# Substitutions in an antibody Fv against a bacterial recombinase family protein

The target, a bacterial recombinase family protein: MLVGYARVSTSEQCLDMQKDALLKAGCEKVFTDIISGSKAEREGLGEAMQFIRQGDTLVVWKLDRLGRSLKHLIEIVTLLQKSNIELRSLQENIDTTSSSGKLAFHLFSALAEFERELIRERTK

The starting Fv, numbered sequentially along each chain: VH: EVQLVQSGAEVKKPGDSLKISCKGSGYDLSDVRLGWVRQKPGKGLEWMGIILPEYSSTRYSPSSLGQVSISVDKSISTAYLQWSSLKASDTAMYYCARGDLGGKYKGSRYLIDYWGQGTLVTVSS VL: QSVLTQPPSVSAAPGQKVTISCSGSNSNIGSDSVSWYQQLPETAPKLLIYEDSKRPSGIPDRFSGSKSGTSATLGITGLQTGDEADYYCGTRDDSLVTAVFGTGTKVTVL

Here is the predicted structure of the unmutated complex.
Amino acid sequence: MLVGYARVSTSEQCLDMQKDALLKAGCEKVFTDIISGSKAEREGLGEAMQFIRQGDTLVVWKLDRLGRSLKHLIEIVTLLQKSNIELRSLQENIDTTSSSGKLAFHLFSALAEFERELIRERTK
Amino acid sequence: EVQLVQSGAEVKKPGDSLKISCKGSGYDLSDVRLGWVRQKPGKGLEWMGIILPEYSSTRYSPSSLGQVSISVDKSISTAYLQWSSLKASDTAMYYCARGDLGGKYKGSRYLIDYWGQGTLVTVSS
Amino acid sequence: QSVLTQPPSVSAAPGQKVTISCSGSNSNIGSDSVSWYQQLPETAPKLLIYEDSKRPSGIPDRFSGSKSGTSATLGITGLQTGDEADYYCGTRDDSLVTAVFGTGTKVTVL
């Protein structure tokens, strides 16, 4: 199943465009977040993670809709890997079901593991 | 080692408010689900609801929606189950539950890998 | 409310085998992994089987799980008096986006 996630920081005009693109790409369900100001609420992503199953694909318009920073993206990619969920980004043309997309996903997974090791050492 | 330590037994009257707690240790809140399972006297297990602490995402069973509130204080790794007005039918054992989002038990979305010791709530007039 | 159906009780003599069925639907057992929980008298439940058939560390191999279609089965061989407990199956229901438990089965050792 393709499950979409859309996020905007300002207006619903951008949200409608992302939702339309995700539905056109074949997403059966789309979850959304609206981030106002500096708030980093991710309730829509949390609902997507509760809905989505092993073997499903999370689809986003761009990777920057999934995370605000490299660290944030690594956290989310780590959760997707742990949950055996594929990732697809429409604008970057990343699809972890393809060989090139798998390489990108493995690189994110390696970065996520390295960062987790650094955090563990710091909390000791 | 993962530990879930719940608050002590409660004896209450109908209409009372109550907040019971579950303090966790030995894991990272960003990688888990926390939730509550109720067991009424002589009955089976009943899921009440789950929270993803990292995302502030909460799901309730139909029987629990609007009846209880699930929350987490991330600074002290403590989950809560809260009633604004208890009923006699709320008499039950309440278990804190933990699930890993995708770690050791990969592919088991609502698996409960650790349970708290239980909090007995008795509501009688 | 989606409920997984289990027999209320099963019994056998020590050393024998019991099986516990768990009947669901395509929206739960048919689509998601099944787990099993053991609740000894006056204790909290504990995880017994995950991902349909896998055992956590410390669970002896006389406990086994399987799944076929919309049904799951827990098997206990070499039955011991310490196995007297209530057993629950559990999974996710996709249509409700919620966890569900079976009705529970009491195992009695004769």

Nothing here was measured; all structures and effects on binding came from computational prediction.

## Design 1: heavy-chain S56W, S57N and L101F

The heavy-chain S56W, S57N and L101F substitutions reduced predicted affinity relative to the starting Fv, the initial reference. Heavy-chain S57, in CDR-H2, had hydrogen-bonded to target E47 and Q50, and L101, in CDR-H3, had rested against target L79. Larger side chains may have crowded CDR-H2, but the variant could not be placed reliably, leaving the cause uncertain.

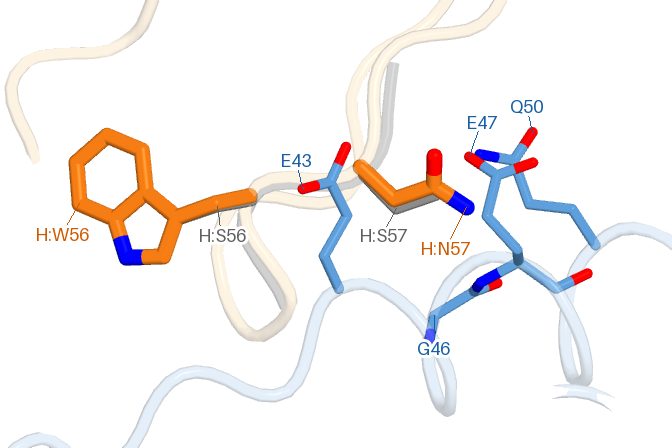
Heavy-chain S57N and S56W overlaid on the reference pose near target E43, G46, E47 and Q50, with old side chains gray, new ones orange and target residues blue. The close-ups each come from a single predicted structure, whose polar contacts are dashed; the text goes by what most predictions agree on, which may be fewer bonds.

## Design 2: heavy-chain R59T and L101Q, light-chain R92N

With heavy-chain R59T and L101Q and light-chain R92N engineered in, the Fv was a looser predicted partner than the reference. Heavy-chain R59 had formed a salt bridge with target E47, and light-chain R92 had hydrogen-bonded to the backbone of target Q50 and F51. The shorter replacements probably could not reach as far, though no dependable model of the complex emerged.

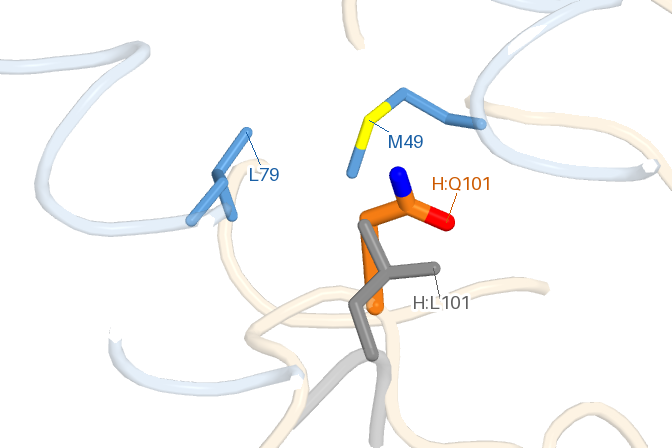
Heavy-chain L101Q overlaid on the reference pose near target M49 and L79.

## Design 3: heavy-chain G102S, light-chain D94K and V97I

Predicted affinity following heavy-chain G102S and light-chain D94K and V97I turned out lower. In CDR-L3, D94 had paired with target R53 and V97 had leaned on target F51. A lysine facing that arginine might be repelled, but the binding geometry was again unresolved.

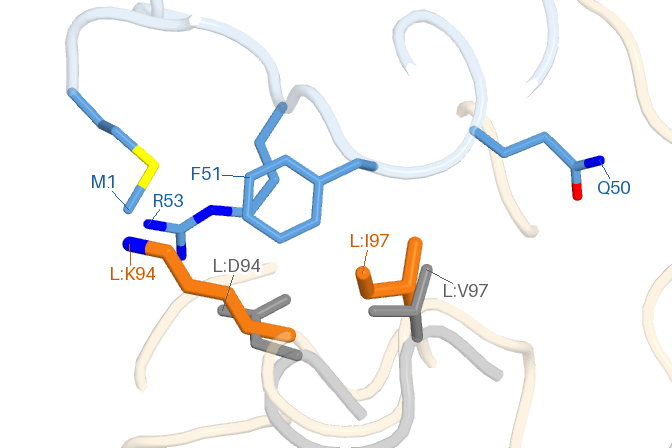
Light-chain V97I and D94K overlaid on the reference pose near target M1, Q50, F51 and R53.

## Design 4: heavy-chain E54F, light-chain T98I

The call for heavy-chain E54F with light-chain T98I was that predicted binding went sharply up. Heavy-chain E54 had formed a salt bridge with target R42 but sat near the similarly charged target E75. Phenylalanine instead packed against target E75, I76 and L79.

Replacing an awkward charge with a ring on a largely nonpolar helix face probably explained the gain, since light-chain position 98 made no lasting contact either way. Both substitutions entered the new reference.

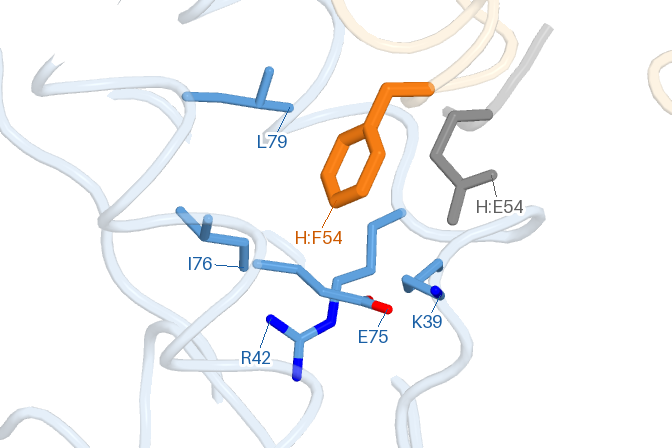
Heavy-chain E54F with target K39, R42, E75, I76 and L79.

## Design 5: heavy-chain Y55W, R59Y, G102T and Y110E

The heavy-chain Y55W, R59Y, G102T and Y110E substitutions lowered predicted affinity. Tryptophan extended the contacts of position 55 from target L45 and M49 to I76 and L79. However, Y59 traded the salt bridge with target E47 for backbone hydrogen bonds, and heavy-chain positions 57 and 110 lost their hydrogen bonds to target Q50. These polar losses may have outweighed the added packing.

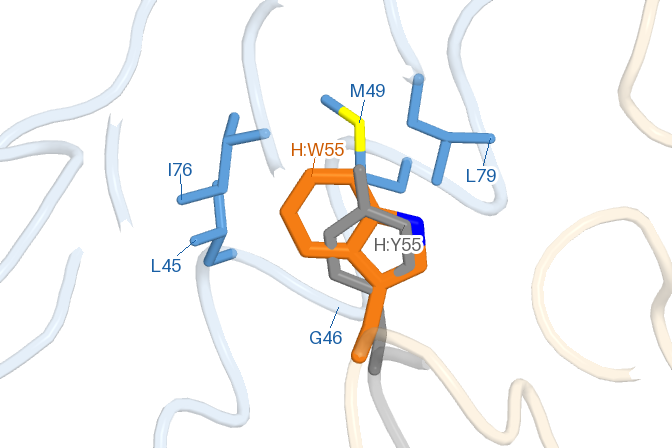
Heavy-chain Y55W with target L45, G46, M49, I76 and L79.

## Design 6: heavy-chain S30L, L52F and F54P, light-chain R92L

Engineering in heavy-chain S30L, L52F and F54P and light-chain R92L made a much looser predicted partner. Proline retained target L79 but gave up E75 and I76, while light-chain L92 could not donate the arginine's hydrogen bonds to the target backbone. Although heavy-chain F52 reached target L79, the whole Fv shifted, making blame hard to assign.

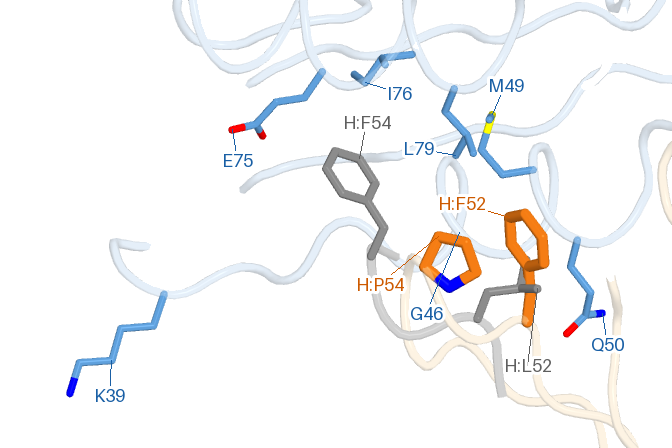
Heavy-chain L52F and F54P with target K39, G46, M49, Q50, E75, I76 and L79.

## Design 7: heavy-chain Y55F, S56N and K104E

Predicted affinity after heavy-chain Y55F, S56N and K104E came out higher. F55 kept the tyrosine's contacts with target L45 and M49 and added L79, which heavy-chain L101 also regained. Removing the hydroxyl plausibly let the ring settle into this hydrophobic patch. Positions 56 and 104 had no stable target contacts, though indirect effects remained possible. This design became the reference.

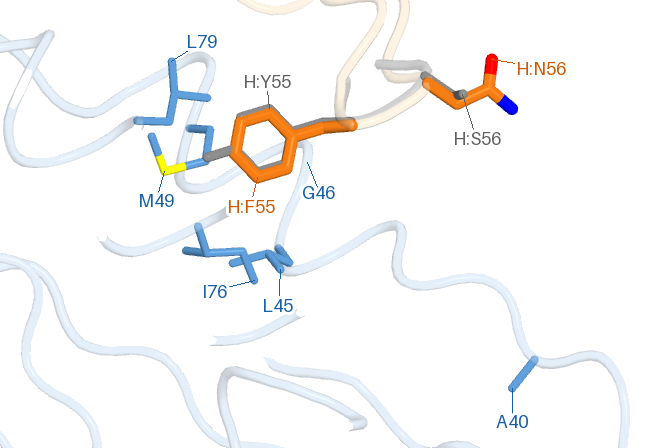
Heavy-chain Y55F and S56N with target A40, L45, G46, M49, I76 and L79.

## Design 8: heavy-chain L101F, G102A and Y105K, light-chain D94N

For heavy-chain L101F, G102A and Y105K with light-chain D94N, the computed call was that binding went up. F101 kept the leucine's contact with target L79 and its backbone hydrogen bond to target S83, and added packing on M49 and S83. Heavy-chain A102 met target K82, and nearby K106 settled along target K82, S83 and N84; position 105 stayed out of contact.

The fuller CDR-H3 packing apparently outweighed the loss of the light-chain D94 salt bridge to target R53. All four substitutions were carried into the reference. L101F had also appeared in design 1, a reminder that a combination's failure need not condemn each member.

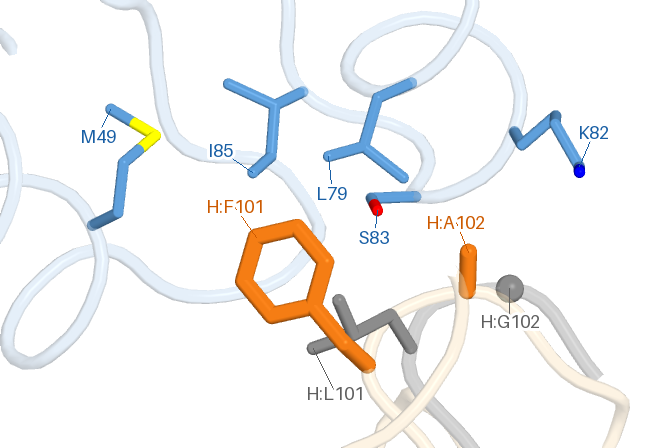
Heavy-chain L101F and G102A with target M49, L79, K82, S83 and I85.

## Design 9: heavy-chain D31S and F55I, light-chain D32R

The heavy-chain D31S and F55I and light-chain D32R substitutions greatly reduced predicted affinity. Heavy-chain S31 lost the salt bridge to target K82, and I55 held only target M49, releasing L45 and L79. Light-chain R32 hydrogen-bonded to the backbone of target F51 but put a positive charge beside target R53, formerly the aspartate's partner. Any of these could have contributed.

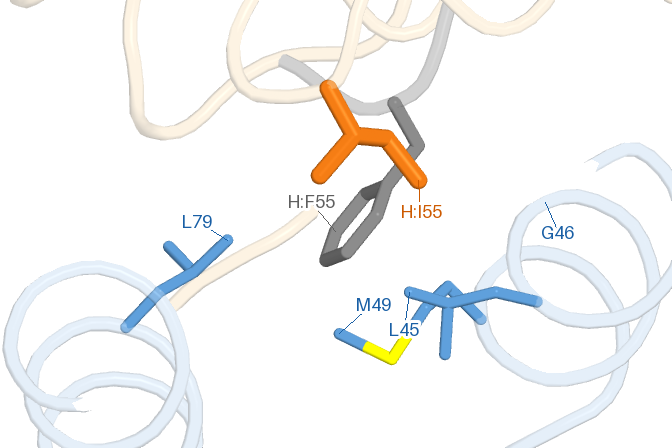
Heavy-chain F55I with target L45, G46, M49 and L79.

## Design 10: heavy-chain L52A and F101L, light-chain R92L

Once heavy-chain L52A and F101L and light-chain R92L were introduced, the model found a far looser partner. Both smaller heavy-chain residues lost target M49, and L101 also stopped packing on target L79 and S83. Light-chain L92 removed a like charge near target R53 but forfeited the hydrogen bonds to the Q50 and F51 backbone, apparently a poor exchange.

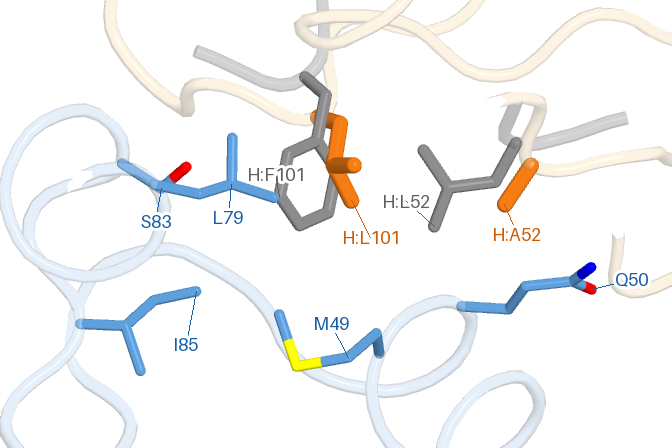
Heavy-chain F101L and L52A with target M49, Q50, L79, S83 and I85.

## Design 11: heavy-chain F54L, F101M and Y110R, light-chain V97S

Modelled affinity following heavy-chain F54L, F101M and Y110R and light-chain V97S turned out lower. Heavy-chain L54 touched the same target residues as phenylalanine, so the likelier costs lay elsewhere. Heavy-chain M101 kept only target L79, R110 lost the hydrogen bond to target Q50, and light-chain S97 no longer covered target Q50 and F51.

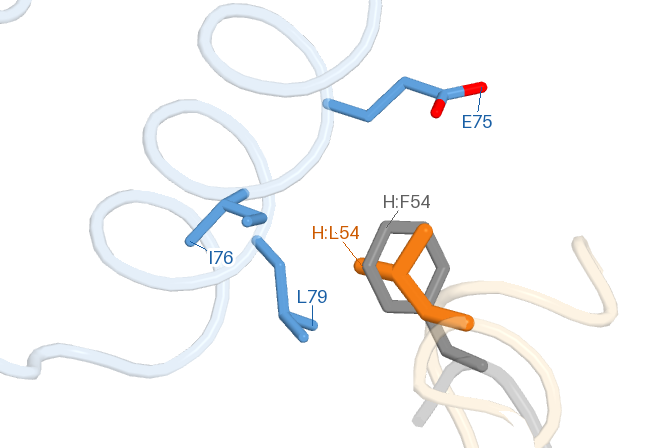
Heavy-chain F54L with target E75, I76 and L79.

## Design 12: heavy-chain D31Y, F55Y and F101L

The call for heavy-chain D31Y, F55Y and F101L was that predicted binding went down. Y31 exchanged the salt bridge with target K82 for contact with L79, while Y55 matched the phenylalanine's contacts. L101 again shed its packing, and heavy-chain K106 left target K82, S83 and N84, suggesting a weakened grip on the end of that helix.

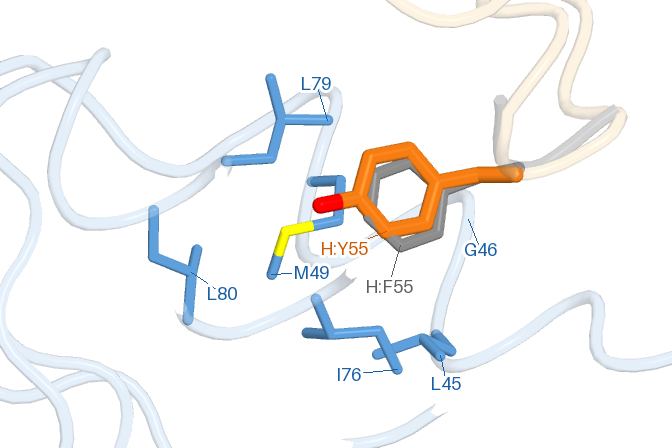
Heavy-chain F55Y with target L45, G46, M49, I76, L79 and L80.

## Design 13: heavy-chain I51L and F55Y, light-chain V97N

The heavy-chain I51L and F55Y and light-chain V97N substitutions cut predicted affinity substantially. Heavy-chain Y55 preserved its neighbors and L51 only grazed target Q50. Light-chain N97 kept target F51 but lost Q50, and the hydrogen bonds from heavy-chain S57 and Y110 to the Q50 side chain disappeared. That disruption may have mattered, though the contacts did not fully explain so large a drop.

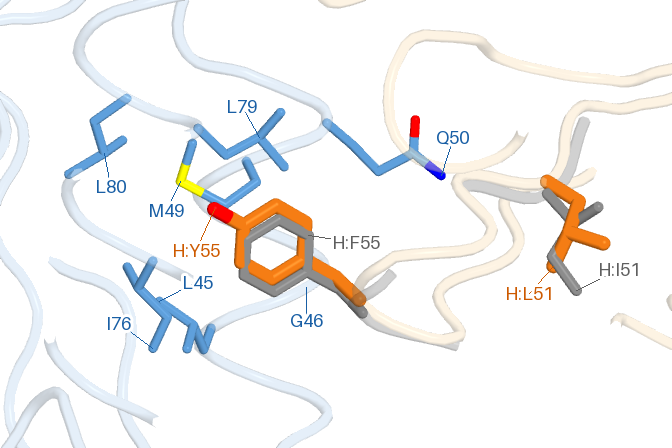
Heavy-chain F55Y and I51L with target L45, G46, M49, Q50, I76, L79 and L80.

## Design 14: heavy-chain D31G and S57T, light-chain R92N

Building in heavy-chain D31G and S57T and light-chain R92N gave a looser predicted partner. Glycine abolished the salt bridge with target K82. Heavy-chain T57 kept its backbone hydrogen bond to target Q50 but lost the serine's side-chain bonds to G46 and Q50, perhaps because its extra methyl misaligned the hydroxyl. Light-chain N92 no longer reached the target backbone.

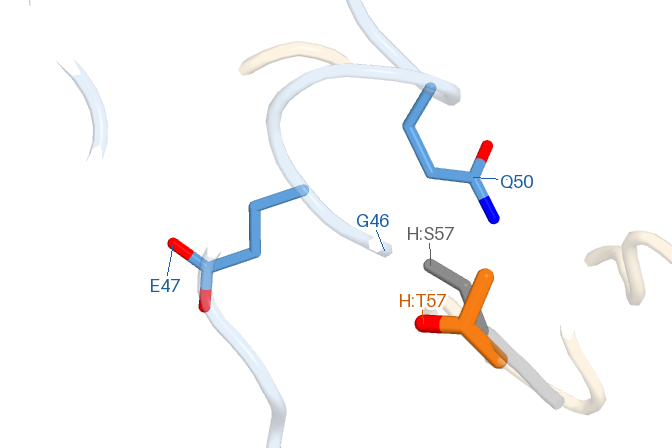
Heavy-chain S57T with target G46, E47 and Q50.

## Design 15: heavy-chain D31L and F55M

Predicted affinity following heavy-chain D31L and F55M turned out much lower. L31 only brushed target K82, where aspartate had formed a salt bridge. M55 retained target L45 and M49 and touched G46 but lost L79, and heavy-chain K106 disengaged. Hydrophobicity alone seemed an inadequate replacement for a matched charge and a broad ring.

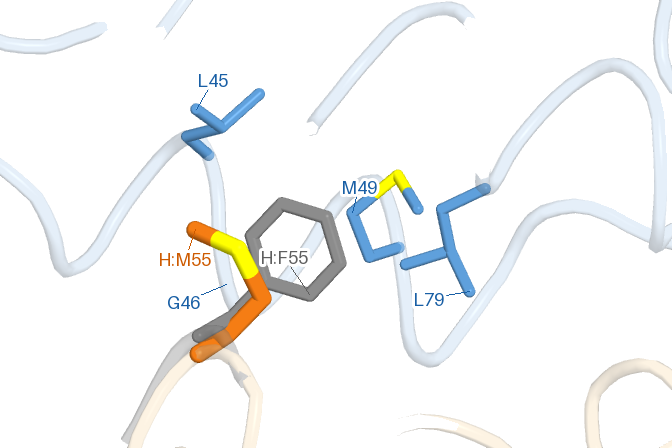
Heavy-chain F55M with target L45, G46, M49 and L79.

## The resulting Fv

Design 8 was the best overall, with a confidently modelled interface and much higher predicted affinity than the start. It carried heavy-chain E54F, Y55F, S56N, L101F, G102A, K104E and Y105K, and light-chain D94N and T98I.

Its sequence: VH: EVQLVQSGAEVKKPGDSLKISCKGSGYDLSDVRLGWVRQKPGKGLEWMGIILPFFNSTRYSPSSLGQVSISVDKSISTAYLQWSSLKASDTAMYYCARGDFAGEKKGSRYLIDYWGQGTLVTVSS VL: QSVLTQPPSVSAAPGQKVTISCSGSNSNIGSDSVSWYQQLPETAPKLLIYEDSKRPSGIPDRFSGSKSGTSATLGITGLQTGDEADYYCGTRDNSLVIAVFGTGTKVTVL

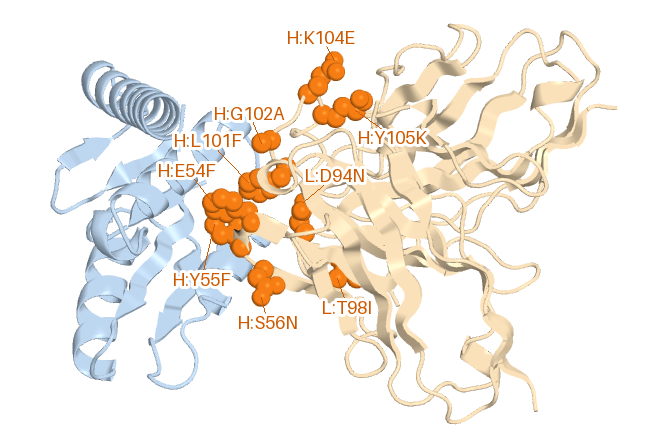
The whole final complex, with the target pale blue, the binder pale orange and side chains that differ from the start shown as orange spheres.

## What the predictions favored

The predictions favored phenylalanines at heavy-chain positions 54, 55 and 101, supported by L52, over the hydrophobic patch of target L45, M49, I76 and L79. Around it, they favored complementary charges: heavy-chain D31 for target K82, heavy-chain R59 for target E47 and light-chain D32 for target R53. Target Q50 and F51 were best served by hydrogen bonds from heavy-chain S57 and Y110 and light-chain R92, with nonpolar cover from light-chain V97.

Designs fared worse when they replaced those rings with aliphatic side chains, removed the heavy-chain D31 charge, disturbed the bonds around target Q50 or added positive charge opposite target R53. Because substitutions always came in groups, each preference remained an inference from combinations.